# Minibinder variants against general stress protein 26

The target is a putative bacterial stress protein, general stress protein 26: MEEKVKNFILELMGEHNIMTLATIREDGYPQATTVAYANDGLTIYAVVSPDSQKVHNIKKCNKVSLTIDRDYEDWNQIKGLSMGAIAEIVTDPDEFERAIAILENKFPQIASMSWHPTAETVALLKITPKVISVLNYALGFGHTDLIEV

The starting design is a 69-residue minibinder: SRRRRFVLMLLRIFLKMRERGFTIGQALAFFMIMFDLEPGTRSYRDVVGYLDLAKRDGDEAIEEVVRAN

Folding the sequences together gives this model.
């Protein structure tokens, strides 16, 4: 991956707080939901409700897709990404603690609540990108980069 | 259960938010966005039930639920 494109992706991930995450239901229909996230490099972490449909979907099929974007009034400033990725539930205690720290750094409003999550209270998603499509219209209307990770 | 522990975590956060002046509605919105409290789940129904209890009987009713668990 070209370093300039990687840096743009990382900046984009840092500028947004929520993503649309698509998971595959057992019956084959996609389920799209809005989920708060943080990232460590290209790896995305999200806390989700342990009884959510998306947790069930991921346990049956770990292939997911997501978008990080927003509405733009100035179409020459459109930027965003979509990706195909692999989702997993984090069970390793050290990774869980590191991911929680990353989420707390991005969302100090959560940190201020002293919420003390454990793998026994929340489901922590780890999302690893495989293909990223990046829109960056500041480089030209319609400019798109497609990256295999 | 994992679901019950998740709900109890949210109720502890609820009480802290209330101490800081957040409304019950603001707490629910925070849970939906930041903790993926998804309408249609048992967790969502349980949390809303407790928030209704807080509306009716005050935050002290939630304090009792948290203390008892």
């Amino acid at each position: 991956m070209e370093e300039k494109v990687k840096n743009f992706i990382l900046e984009l991930m840092g500028e947004h707080n929520i993503m649309t995450l698509a998971t595959i239901r057992e019956d084959g229909y996609p389920q799209a939901t809005t989920v708060a996230y943080a990232n460590d490099g290209l790896t995305i972490y999200a806390v989700v409700s342990p009884d959510s449909q998306k947790v069930h979907n991921i346990k049956k099929c770990n292939k997911v897709s997501l978008t990080i974007d927003r509405d733009y009034e100035d179409w020459n400033q459109i930027k965003g990404l979509s990706m195909g990725a692999i989702a997993e539930i984090v069970t390793d205690p050290d990774e869980f603690e590191r991911a929680i720290a990353i989420l707390e750094n991005k969302f100090p409003q959560i940190a201020s609540m002293s919420w003390h999550p454990t793998a026994e209270t929340v489901a922590l998603l780890k999302i690893t990108p495989k293909v990223i499509s990046v829109l960056n219209y500041a480089l030209g209307f319609g400019h798109t980069d497609l990256i295999e990770v | 259960s994992r679901r019950r522990r998740f709900v109890l975590m949210l109720l502890r956060i609820f009480l802290k938010m209330r101490e800081r002046g957040f409304t019950i509605g603001q707490a629910l919105a925070f849970f939906m966005i930041m903790f993926d409290l998804e309408p249609g789940t048992r967790s969502y129904r349980d949390v809303v039930g407790y928030l209704d209890l807080a509306k009716r009987d005050g935050d002290e009713a939630i304090e009792e639920v948290v203390r008892a668990n």

The site includes the target's polar S49–K54 stretch, a greasy patch at F107, I110, M113 and W115, and the A119–V122 loop. Structures and effects on binding all come from computation, not measurement. Each variant is made from, and compared with, the best design so far, called the working design. Residues belong to the binder unless labelled as the target's.

Variant 1. F6→L and F35→W. F6, in helix 1, rests on target S49, P50, T121 and V122; F35, in helix 2, meets target I110 and W115. The variant is predicted to be a much weaker binder. No reliable complex emerges, and either the smaller leucine or the bulkier tryptophan could be responsible.

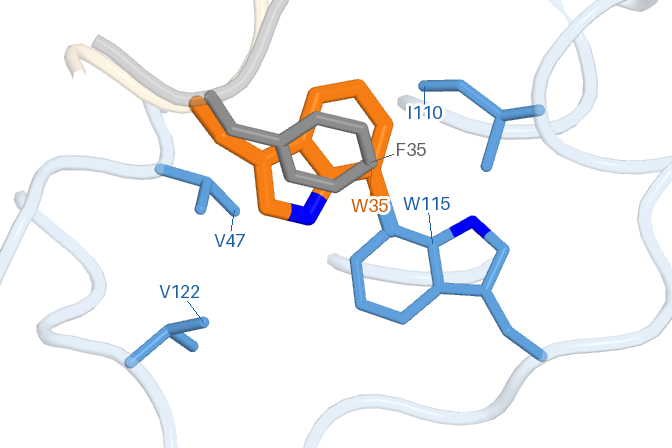
F35→W near target V47, I110, W115 and V122, with the old side chain gray, the new one orange and target residues blue. In every panel, a dashed line is a polar contact in that particular model; some don't hold up in repeat predictions, and the text doesn't count them.

Variant 2. M34→F. This helix 2 methionine lies against target A36, F107 and I110. The modelled binder engages the target less tightly than the working design. F34 keeps those partners, but F30 loses target Q109, so the rigid ring may disturb neighbouring packing.

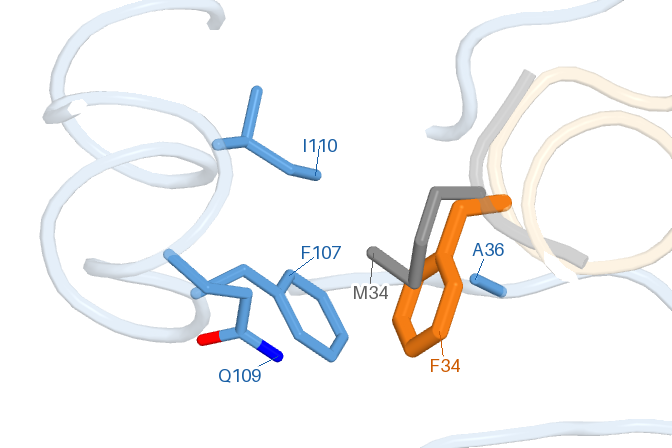
M34→F beside target A36, F107, Q109 and I110.

Variant 3. E38→D. This loop glutamate touches target S52, hydrogen-bonds to target Q31 and the Q53 backbone, and forms a salt bridge with target K54. Predicted affinity decreases. D38 holds no lasting contact: the charge is the same, but the side chain is probably too short.

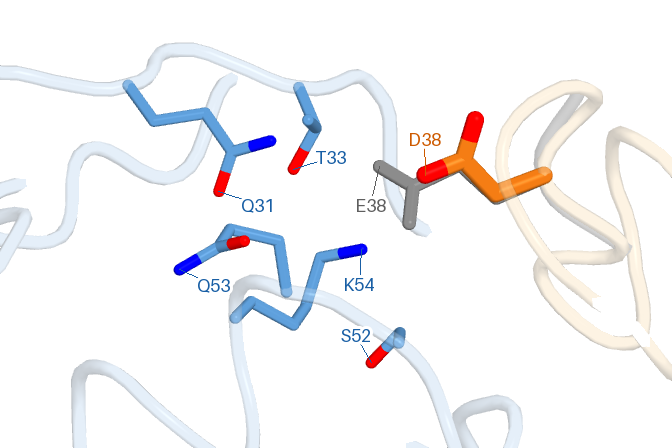
E38→D with target Q31, S52, Q53 and K54.

Variant 4. R2→Q. In helix 1, R2 touches target P50 and E120, hydrogen-bonds to the target backbone at A119 and V122, and sits near target K59. The variant is expected to bind more tightly and becomes the working design. Q2 keeps the packing and hydrogen bonds and adds target T121, while its neutral amide likely relieves repulsion from the lysine.

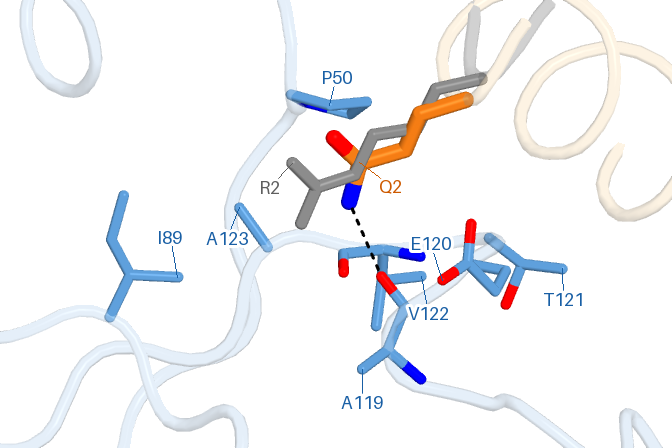
R2→Q beside target P50 and A119–A123.

Variant 5. I33→V and S43→R. I33, in helix 2, grazes target A36; S43, in helix 3, hydrogen-bonds to target D51 through backbone and side chain. Computed affinity falls sharply, with no dependable binding mode. Arginine may not fit where serine does, though the valine could also contribute.

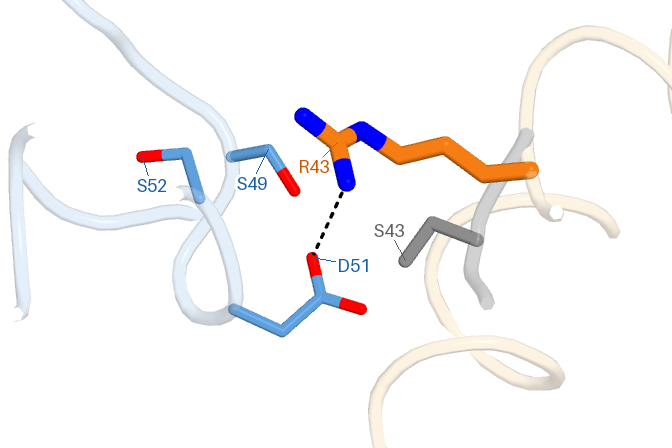
S43→R near target S49, D51 and S52.

Variant 6. F30→Y. This helix 2 ring lies on target Q109 and I110. The variant is a weaker binder in the prediction. Y30 retains only target Q109, suggesting that the hydroxyl draws the ring away from the nonpolar isoleucine.

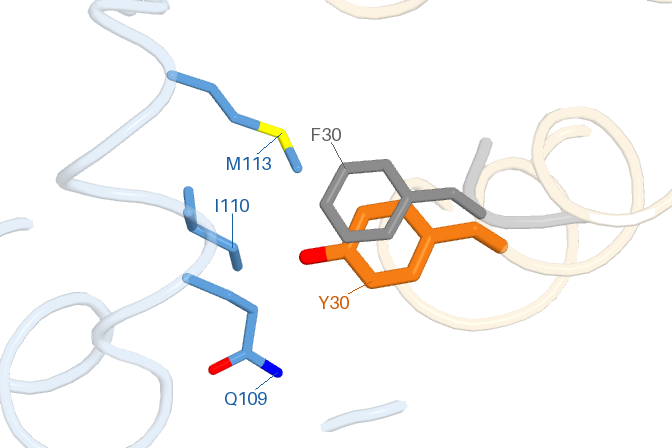
F30→Y with target Q109, I110 and M113.

Variant 7. R3→N and D36→E. R3, in helix 1, touches target D51. Loop residue D36 contacts target V48, hydrogen-bonds to the target S49 backbone and pairs with target K54. The binder is predicted to engage far less tightly. N3 keeps its contact and M9 gains target P117, but E36 loses the hydrogen bond and F35 leaves target I110. The longer acid may shift the loop, although its effect is not isolated.

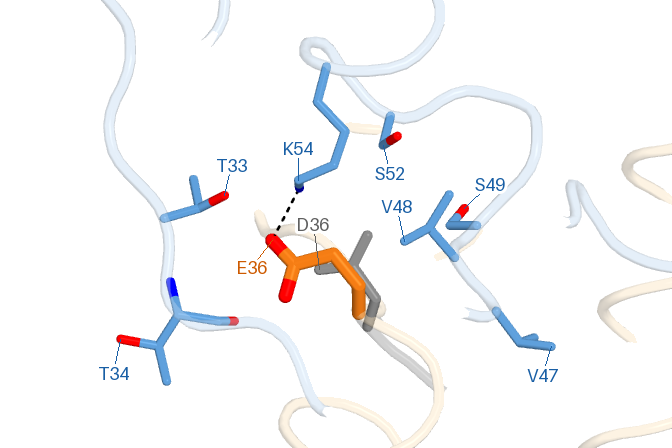
D36→E among target V48, S49, S52 and K54.

Variant 8. R3→P and D57→E. R3 borders target D51, while D57, in helix 3, has no persistent target contact. Predicted affinity increases, and both changes are carried forward. P3 still touches target D51, and E57 stays off the interface. M9 gains target P117 and E38 regains a lapsed salt bridge to target K54, while R5 loses its hydrogen bond to the target E120 backbone. Proline may steady the start of the helix, but credit cannot be divided.

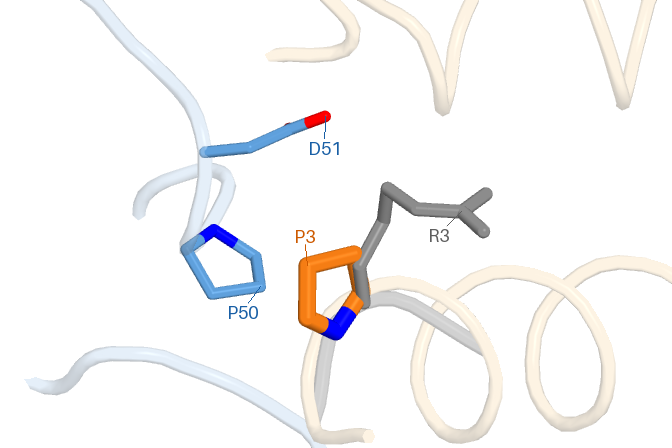
R3→P beside target P50 and D51.

Variant 9. D36→G and V66→L. D36 engages target V48, S49 and K54; V66, in helix 4, is off the interface. The variant is expected to bind about as tightly, and neither change is kept. G36 and I33 form backbone-to-backbone hydrogen bonds with target S49 and A36, respectively. These may offset the lost acid and the loss of M9's and F30's contacts with target P117 and I110.

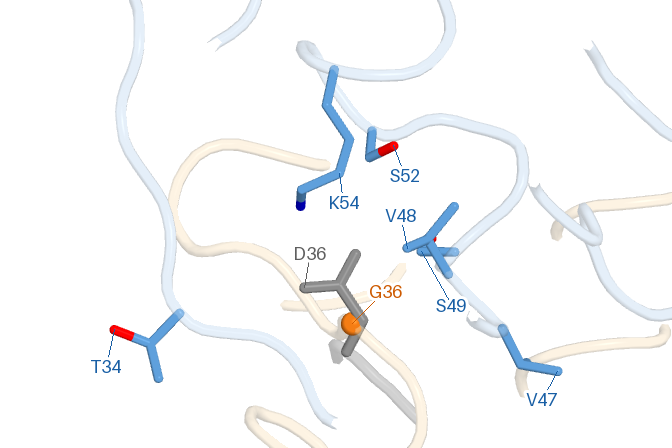
D36→G near target V48, S49 and K54.

Variant 10. Q2→R. Q2 rests on target P50, E120 and T121 and bonds to the target loop's backbone. As a result of the change, modelled affinity decreases. R2 finds no stable contact and E38 loses its salt bridge, supporting the inference that a neutral amide fits better here.

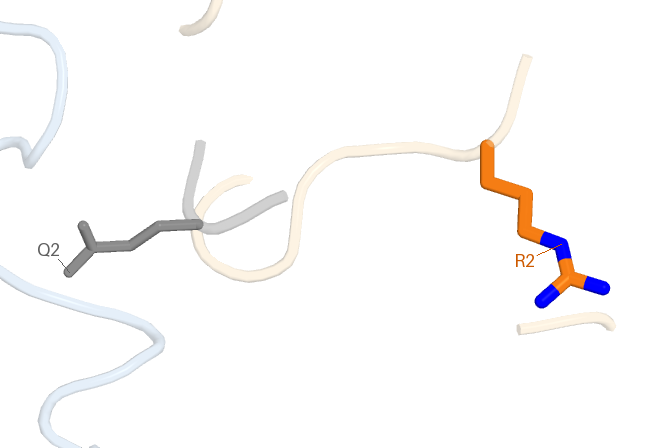
Q2→R, with the old binder laid onto the new pose and no target residue close enough to draw.

Variant 11. R42→E and V66→L. R42, in helix 3, hydrogen-bonds through its backbone to target D51; V66 has no target partner. Predicted binding is essentially no different, and the working design stays. E42 keeps the bond, which plausibly tolerates charge reversal because it uses the main chain.

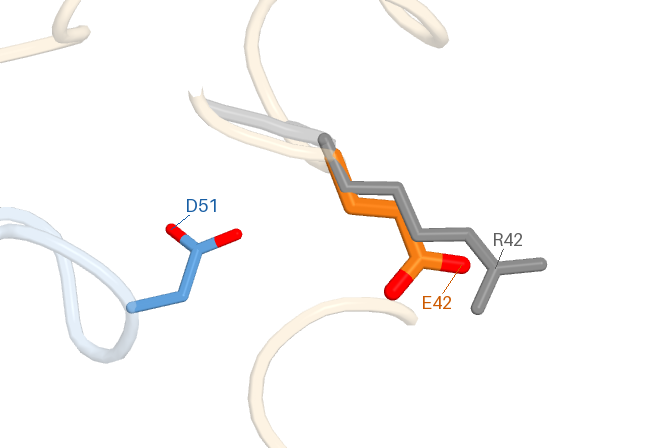
R42→E next to target D51.

Variant 12. M34→L. The methionine contacts target A36, F107 and I110. The modelled binder engages about as tightly, so M34 remains. L34 trades target A36 for Q109, and E38's salt bridge drops out. An aliphatic side chain seems to suit this patch better than the ring in variant 2.

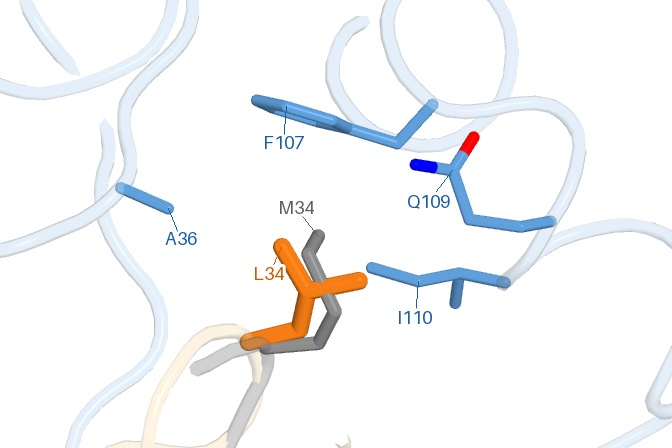
M34→L with target A36, F107, Q109 and I110.

Variant 13. I13→T and E38→Q. I13, in helix 1, covers target M113 and W115; E38 engages target S52, Q53 and K54. Computed affinity decreases. T13 loses the tryptophan, and Q38 only brushes target T33, S52 and K54. Reduced nonpolar cover, the missing charge or both may outweigh new contacts from M9 and F22 to target T121 and M113.

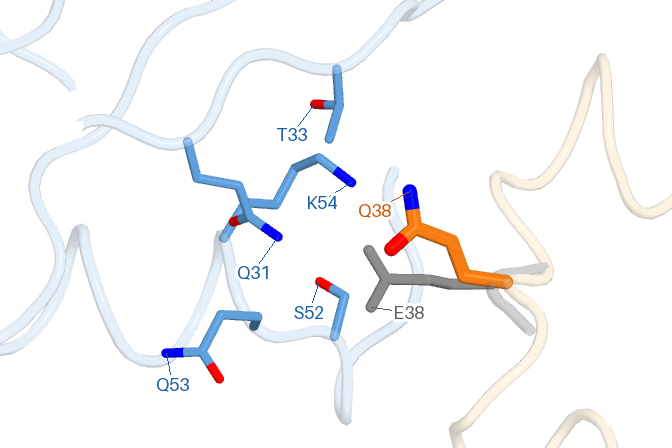
E38→Q near target T33, S52, Q53 and K54.

Variant 14. I13→V and R42→E. I13 sits against target M113 and W115, and the R42 backbone bonds to target D51. The variant is expected to bind more tightly and becomes the working design. V13 keeps both partners, E42 merely skims target D51, and E38 loses its salt bridge, so the contacts do not explain the gain. Variant 11 hints that valine matters, but neither change is tested alone.

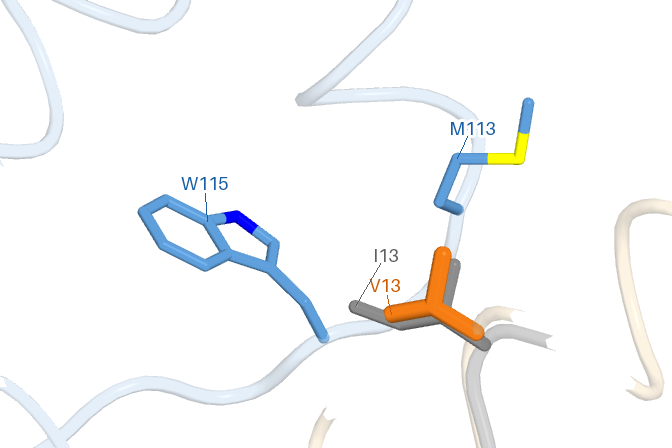
I13→V against target M113 and W115.

Variant 15. P3→F. The proline touches target D51. Predicted affinity drops steeply. F3 meets the same residue and E38 gains a hydrogen bond to target Q31, leaving the loss unexplained by contacts. A large aromatic ring may simply be ill suited to this acidic spot.

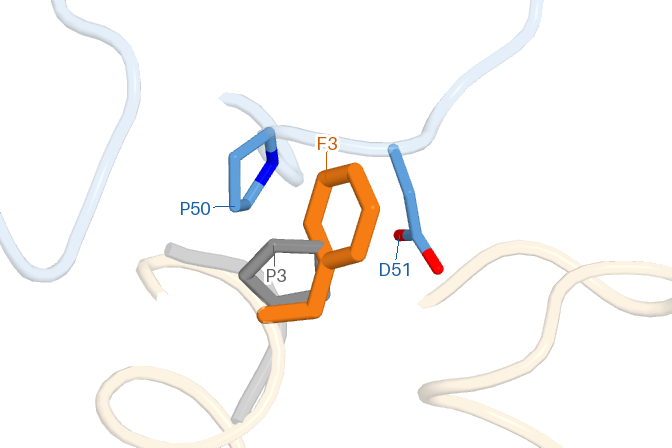
P3→F beside target P50 and D51.

Variant 16. A27→V and D36→G. A27, in helix 2, makes no steady contact; D36 meets target V48, S49 and K54. The variant is computed to be a weaker binder. V27 stays off the target, while G36 and F35 pair with the target S49 backbone and I33 with that of target A36. Since glycine is tolerated in variant 9, valine may be straining the fold, though the working design also differs.

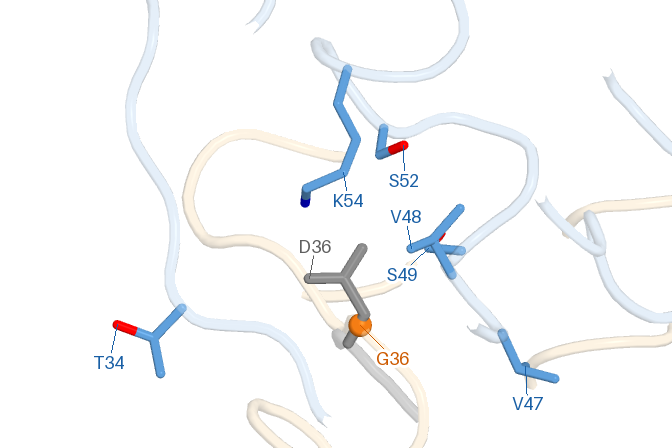
D36→G with target T34, V48, S49 and K54.

Variant 17. F35→M. The ring lies between target I110 and W115. The binder is predicted to engage about as tightly, and F35 stays. M35 keeps only the tryptophan, but F22 gains target M113 and E38 recovers its salt bridge, perhaps in compensation.

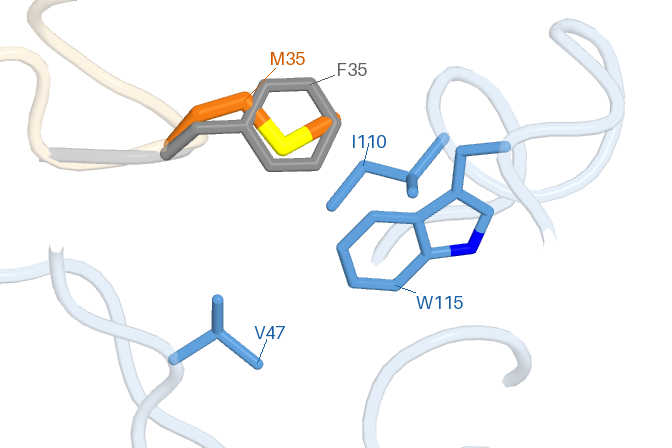
F35→M near target V47, I110 and W115.

Variant 18. F6→E and E38→K. F6 covers target S49, P50, T121 and V122; E38 touches target S52 and bonds to the target Q53 backbone. Modelled affinity decreases greatly, and the binder cannot be placed reliably. Burying an acid at position 6 or bringing lysine near target K54 could each be costly.

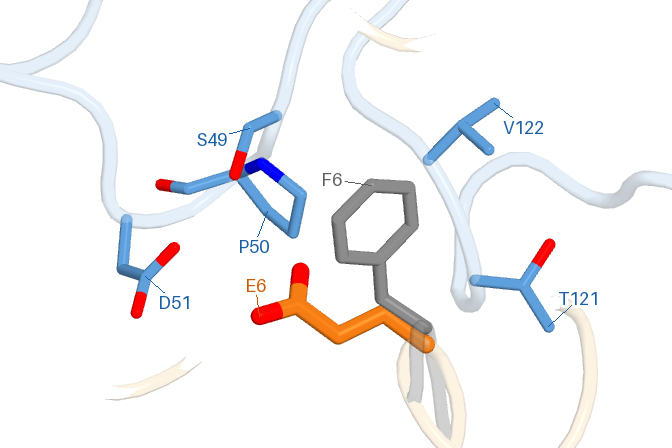
F6→E near target S49, P50, T121 and V122, with the variant laid onto the earlier design's pose.

Variant 19. R5→F and F6→L. R5, in helix 1, lies along target E120 and T121, next to F6's contacts with target P50 and V122. The variant is expected to bind far less tightly, and no credible complex forms. Every variant replacing F6 behaves this way, which implicates that ring, although each carries a second change.

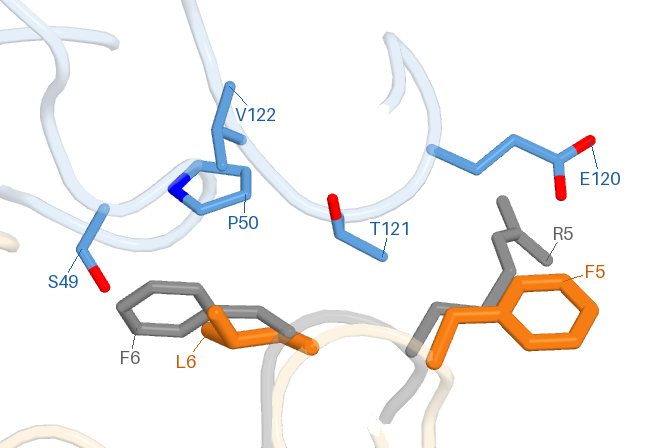
F6→L and R5→F beside target S49, P50, E120, T121 and V122.

The best design overall is variant 14, carrying R2→Q, R3→P, I13→V, R42→E and D57→E. It is predicted to bind far better than the start, with a confidently modelled interface: SQPRRFVLMLLRVFLKMRERGFTIGQALAFFMIMFDLEPGTESYRDVVGYLDLAKREGDEAIEEVVRAN

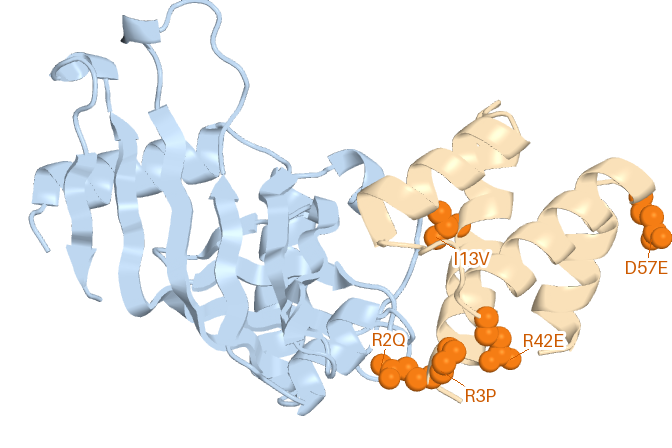
The final complex, with the target pale blue, the binder pale orange and side chains that differ from the start as orange spheres.

The predictions favor a nonpolar core: F6 over target P50 and V122, with M9, V13, M17, F30, M34 and F35 covering the patch from target F107 to P117. Position 34 accepts methionine or leucine, and position 35 phenylalanine or methionine.

Around that core, they favor neutral Q2 bonding to the target's loop backbone, proline at position 3, and glutamate at position 38, with the length to reach target Q53. D36 pairs with target K54, though glycine is tolerated in one combination. S43 and R20, which bond to target D51 and S112, remain throughout.

The models disfavor arginine at position 2, phenylalanine at 3 or 34, tyrosine at 30 and aspartate at 38. Replacing F6, lengthening D36, enlarging S43, making position 13 polar and removing E38's negative charge also look risky, on the less certain evidence of paired changes.